User: What is the target, and where does the binder sit?

Reply: It is PurQ, a subunit of phosphoribosylformylglycinamidine synthase. The site consists mostly of loops, bordered by helices, and carries several acidic side chains.

User: Here is the target: MKFAVIVFPGSNCDVDMLTAITDCLGEEAEYVRHDETSLAGFDGVLLPGGFSYGDYLRCGAIARFSSIMSEVIRFANEGKPVFGTCNGFQILLEAGLLPGALRRNESLHFVCKTVELVVNNQTPFTSCYQANETIQIPIAHGEGNYYCDEATLKELQEDHQIVFTYGNENPNGSIANIAGIINKEGNVLGMMPHPERAVEQLLGSDDGLNFFKSMIKNFRKVTN

And the starting nanobody: EVQLVESGGGLVQPGGSLRLSCAASGFSLSNGGIIGWVRRAPGKGEELVARLLLRYGTTSYADSVKGRFTISADISKNTAYLQMNSLRVEDTAVYYCARLPPGGSDTEFWVNYWGQGTLVTVSS

Computed backbone of the complex, before any changes:
């Protein structure tokens, strides 16, 4: 499979994402700048996080920063895999590809540590995990507090769209301990933790490896 | 309360056709998601014969029915359909409308909500 790793201004996690695909999983990946207009020739889209520089706007500025986002929306609407982590998750929420929003961490502090997640559901992105498996995945964010209204939360629960939850402690105040969600069609996933930083034991954990293996396994068959 | 109510089953001769309907209530097909048709033949397991990704219009079929069955939906009636053509004796089963979660495979699928089923009998 060939993956587009979208590069936004100030991004510093795009290398980890590309390296996870190429070096750990042996698939193809290329950088695609936010100001490009085509995703032709790609089988999947990856939105890394790490917009750590300065004065980026809060949620809601995606359209002003990115001509590629109309292509990402079209790509998702074709049923092809789209994954966003951290700021990439924020972008998916702002694009309307996933429900809800992110807020500042409840503590108002940046958190950087490895957390326990529970894998709640078998999805195209989690089929290589056991049901209710606990995994160790790093986080690094100041605005990881997922929020949605009660009606949306009820839909997410009833439709089995809550894929990852924080297991031991909630690092940011996210409603219902939500760490990651999937759309109803099963092709768009967003999460705050960084599975691309957990793809080999030298990084502290390889528990993120099965996330990418699941995605590759399940979507390689759809591209035909 | 989510409900799926099937209709349109019955007795038909080999080579004949039937159209099954699935009236959904308690949720709207316009909200997207996955709807499917599962059948249970006598003495056999469950088989997912058709899937529809409502938002995308994408369909998939089991090899046993490909080219003969067509899944569709009418959003305005909140109803899904299974058009079954060129029916064979081995198509005899109880057919269930199902709402599927994001996940599963052809052989290890999960069902969020089941209909009550409608019997289709194919015999001369």

How do they meet?

Reply: All structures and binding outcomes here are computed rather than measured. With each chain numbered sequentially, the binder's CDR1 and CDR2 loops gather around target E185, while CDR3 reaches target Q122, D159, H160 and I182.

User: The first step pairs N31T with Y56R. Binder N31 grazes target E155 and K184, while Y56 lies against target A76, N77, G79, E185 and N187, hydrogen bonding to N183, N187 and the A76 backbone. Does the variant hold on as well as before?

Reply: No, it is predicted to hold far less well, with no reliable placement. Arginine may fit the tyrosine's spot poorly, but either mutation could be responsible. The start remains the current lead.

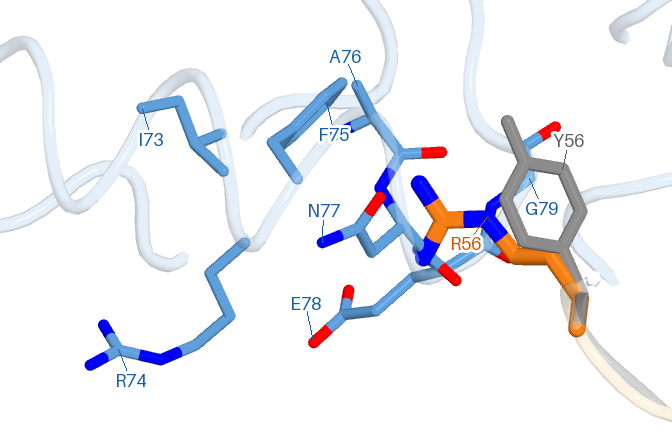
Y56R overlaid on the starting pose near target A76, N77 and G79, with the old side chain gray, the new orange and target residues blue. Throughout, dashed lines are the polar contacts of just the one model drawn; the description keeps to bonds found in a majority of the models.

User: Binder F109 has no consistent target contact. Should I prioritize F109H?

Reply: Yes, predicted binding rises sharply, making this the current lead. H109 only brushes target Q122, but binder G103 gains a backbone-to-backbone hydrogen bond with target E185. The benefit may be indirect, through how CDR3 settles.

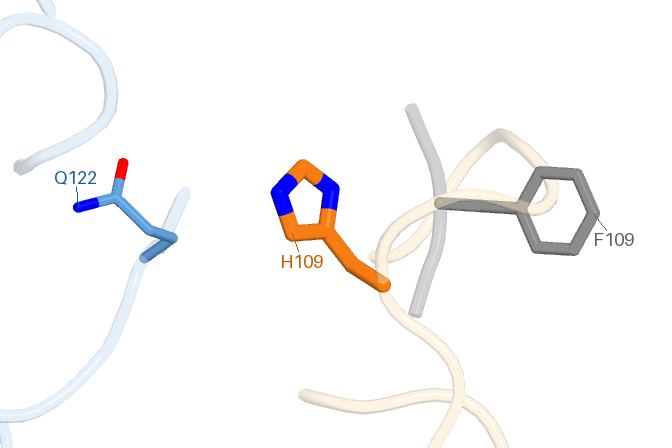
F109H beside target Q122.

User: Binder I34 rests against target E185, and G103 has that new bond. Are I34Y and G103S tolerated together?

Reply: No, much of the predicted affinity is lost, and no convincing pose emerges. Both mutations add bulk, possibly crowding target E185.

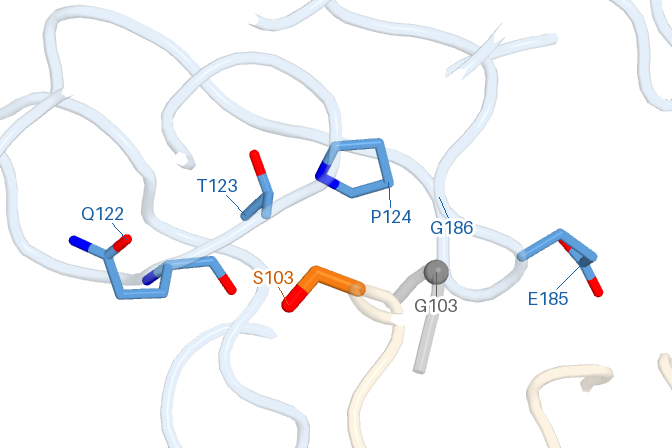
G103S overlaid on the earlier pose near target P124, E185 and G186.

User: Characterise the outcome of I34T with R99N. Binder I34 contacts target E185, and R99 forms a salt bridge with target D159.

Reply: Modelled binding is severely impaired. T34 merely skims target K184, and N99 hardly reaches target D159. Binder N112 now meets that aspartate and binder Y113 hydrogen bonds to target E158, but these apparently cannot replace the lost packing and charge pairing.

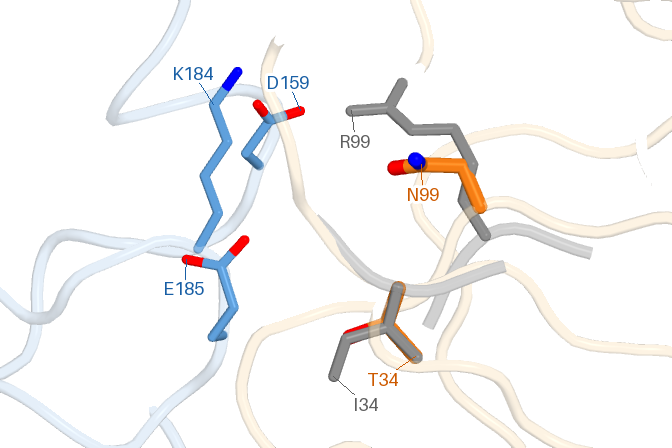
I34T and R99N with target D159, K184 and E185.

User: Binder G32 lightly touches target K184 and E185. How does G32D, with R99I at the salt bridge, alter recognition?

Reply: Predicted recognition worsens greatly, leaving no dependable pose. Aspartate may be repelled by target E185, and isoleucine cannot pair with target D159.

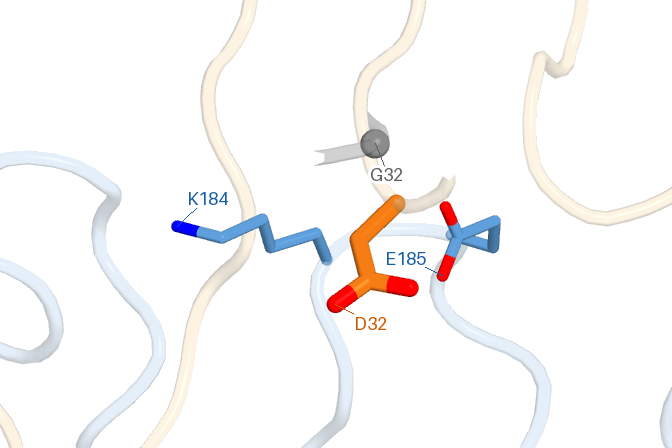
G32D overlaid on the earlier pose beside target K184 and E185.

User: Binder G33 hydrogen bonds through its backbone to target E185. Is G33N with R99Y, again replacing the bridging arginine, predicted to be the better binder?

Reply: No, it is predicted far worse and cannot be placed with confidence. The loop may need glycine's compactness, or the missing positive charge may be enough to explain it.

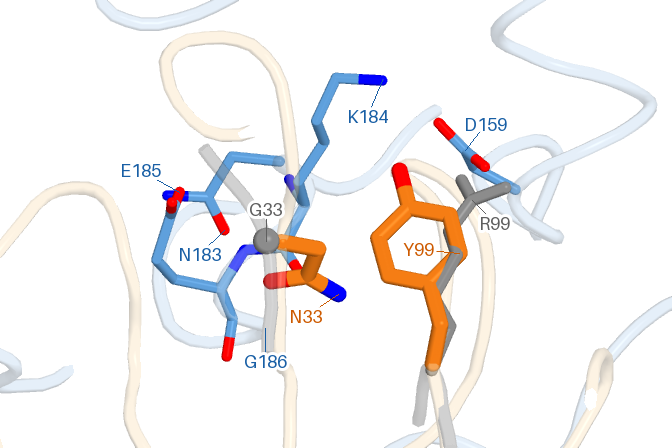
G33N and R99Y overlaid on the earlier pose near target D159 and E185.

User: The next step combines N31I and Y113K. Binder N31 grazes target E155 and K184, and Y113 grazes target E158. Does this variant hold on as well?

Reply: Yes, it is predicted to hold even better, and both mutations join F109H in the current lead. I31 packs against target K184, K113 has no stable contact, and binder P101 regains its packing against target H160. Isoleucine plausibly suits the hydrocarbon stem of the target lysine, though neither mutation is tested alone.

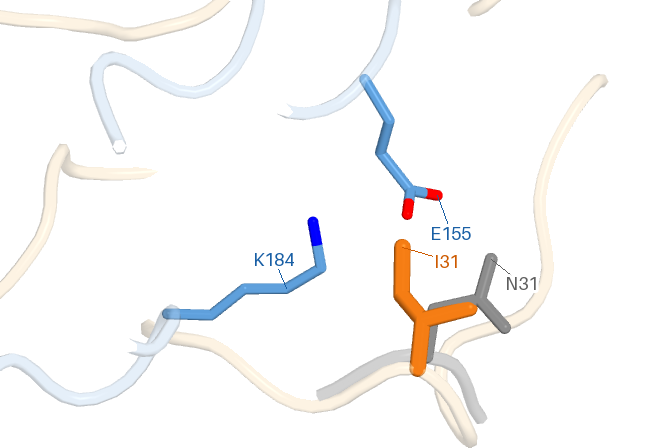
N31I with target E155 and K184.

User: Binder Y56 still has its packing and hydrogen bonds around target A76, N183 and N187. Should I prioritize Y56D?

Reply: No, computed binding falls steeply. The binder adopts a different pose, where D56 contacts target K184 in a salt bridge but lies near the like charge of target D159. An acid may be unwelcome in the original spot beside target E185.

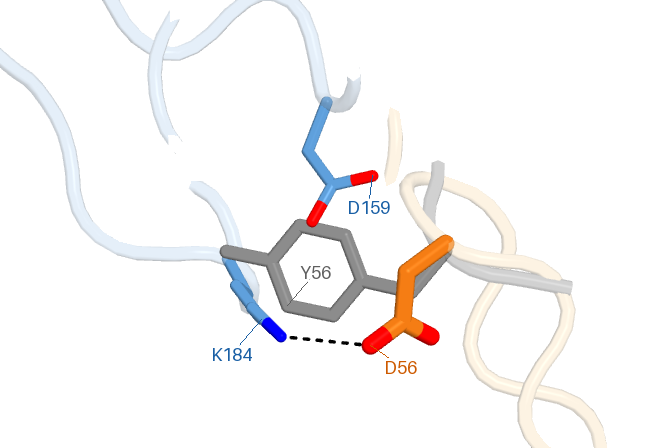
Y56D near target D159 and K184, with the old binder laid onto the new pose.

User: Y56A removes that same tyrosine network, and P101A changes a proline resting on target H160. Is the pair tolerated?

Reply: Yes, and predicted affinity even improves, so both enter the current lead. The backbones of binder L54, R55 and A56 now hydrogen bond to target E185. A101 keeps the contact with target H160, joined by binder V111. A small, neutral residue at 56 may let CDR2 close around the glutamate in a way that tyrosine, arginine and aspartate do not, although P101A could also contribute.

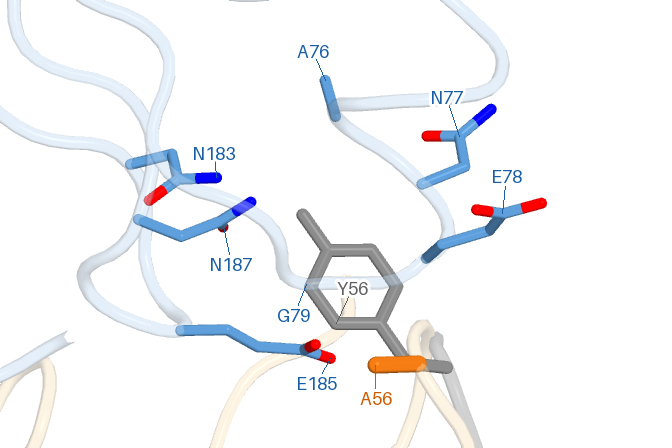
Y56A with target A76, N77, N183, E185 and N187.

User: Binder L53 leans on target E185, and G103 bonds to that residue's backbone. Characterise the outcome of L53H with G103V.

Reply: Predicted binding is heavily impaired, with no trustworthy pose. Histidine may spoil the leucine's fit, or branched valine may obstruct the close backbone approach.

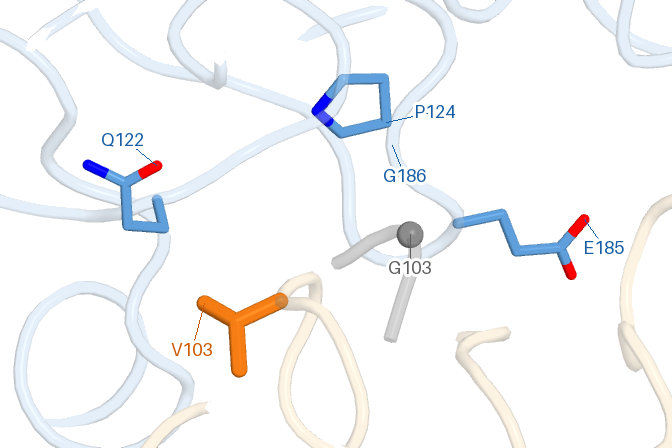
G103V overlaid on the earlier pose near target P124, E185 and G186.

User: How do R99L and P102A alter recognition? Binder R99 pairs with target D159 while near the like charge of K184, and P102 nestles against target H160, I182 and K184.

Reply: Modelled recognition becomes much worse, and the placement is uncertain. Leucine cannot form the salt bridge, while alanine offers less surface and rigidity than proline. Either loss could matter.

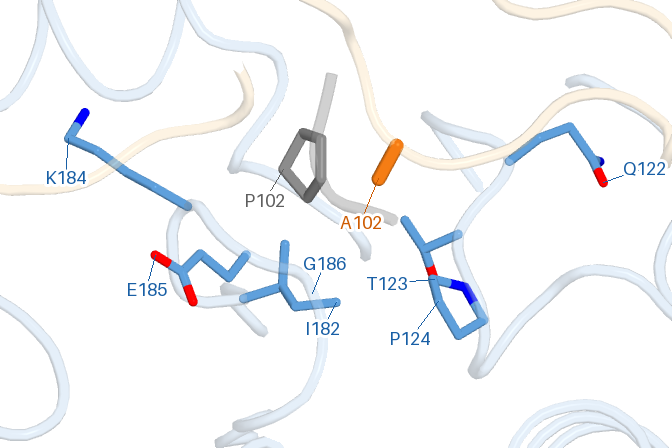
P102A overlaid on the earlier pose near target I182 and K184.

User: Binder L53 packs against target E185, and the L54 backbone bonds to it. Is L53I with L54D predicted to bind better?

Reply: No, it is predicted far worse, without a credible pose. Aspartate probably brings unwelcome charge near the glutamate, and isoleucine's different branching may disturb packing.

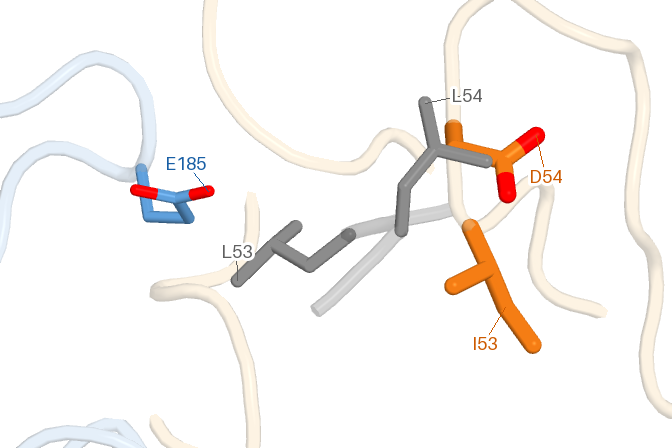
L53I and L54D with target E185.

User: G32K changes the glycine skimming target K184 and E185, and P102L the proline against target H160, I182 and K184. Does that variant hold on as well?

Reply: No, its expected hold is much weaker, and no clear pose is found. Variants with either charge at binder position 32 now fare badly, hinting at a need for glycine's size or flexibility, but each also changes a CDR3 contact.

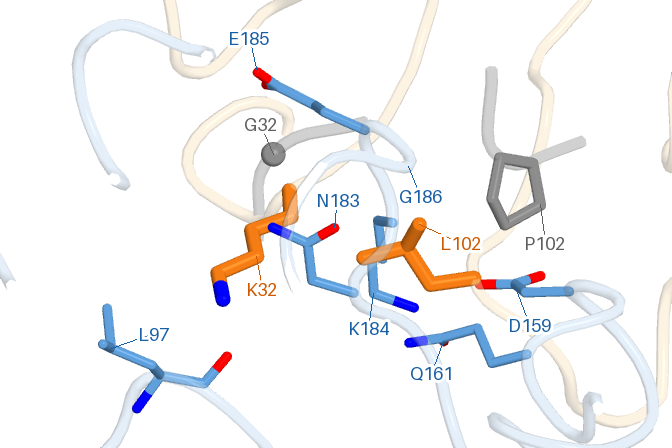
G32K and P102L overlaid on the earlier pose near target D159, K184 and E185.

User: Binder L54 bonds through its backbone to target E185, and V111 sits against target D159 and H160. Should I prioritize L54H with V111H?

Reply: No, predicted binding drops a long way. With no reliable pose the cause is unclear, though histidine may be too large for the valine's space.

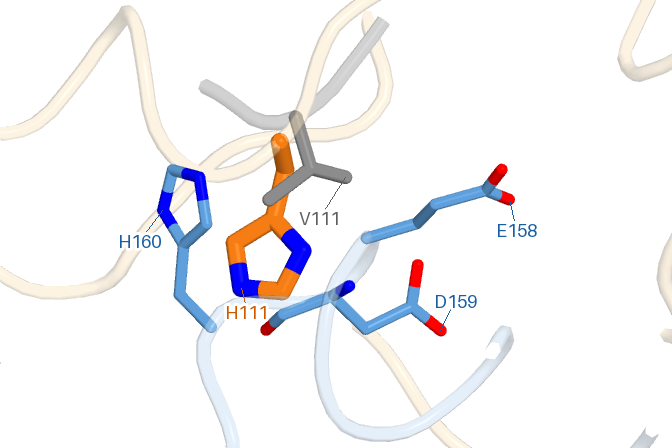
V111H overlaid on the earlier pose near target E158, D159 and H160.

User: Binder G33 still bonds to target E185, and R99 to target D159. Is G33N with R99S tolerated?

Reply: No, computed affinity falls heavily, and the binder finds no settled placement. Every variant replacing R99 does badly, suggesting that its salt bridge matters, though each carries a second mutation.

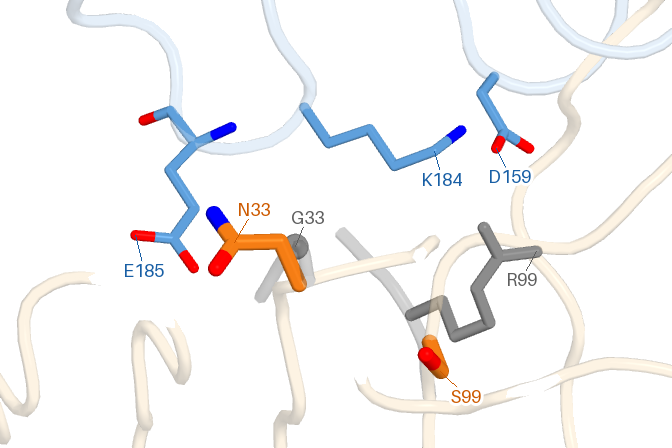
G33N and R99S overlaid on the earlier pose near target D159, K184 and E185.

User: Which design ranks best overall?

Reply: The one carrying N31I, Y56A, P101A, F109H and Y113K. It is predicted to bind far better than the start, with a confidently modelled interface.

Its sequence is: EVQLVESGGGLVQPGGSLRLSCAASGFSLSIGGIIGWVRRAPGKGEELVARLLLRAGTTSYADSVKGRFTISADISKNTAYLQMNSLRVEDTAVYYCARLAPGGSDTEHWVNKWGQGTLVTVSS

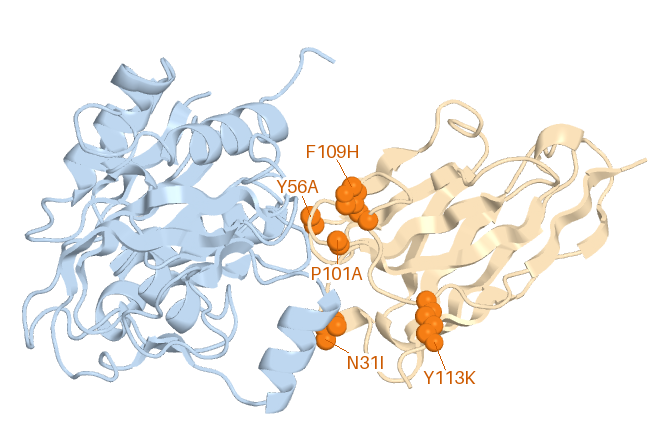
The final complex, with the target pale blue, the binder pale orange and side chains differing from the start as orange spheres.

User: What does this target want from a binder?

Reply: The predictions favor surrounding target E185 with backbone hydrogen bonds from binder G33, L54, R55, A56 and G103, supported by nonpolar packing from I34 and L53. They also favor arginine at binder position 99, opposite target D159.

Around that core, they favor nonpolar side chains: binder I31 against target K184, P102 against target H160, I182 and K184, and compact A101 and V111 against target H160. Histidine is preferred to phenylalanine at binder position 109, the only gain traced to a single mutation, despite its slight contact.

They argue against enlarging binder glycines 32, 33 and 103, placing acids in CDR2 near target E185, or giving up R99 or P102. Apart from Y56D, those warnings rest on paired mutations, so each position's share remains an inference.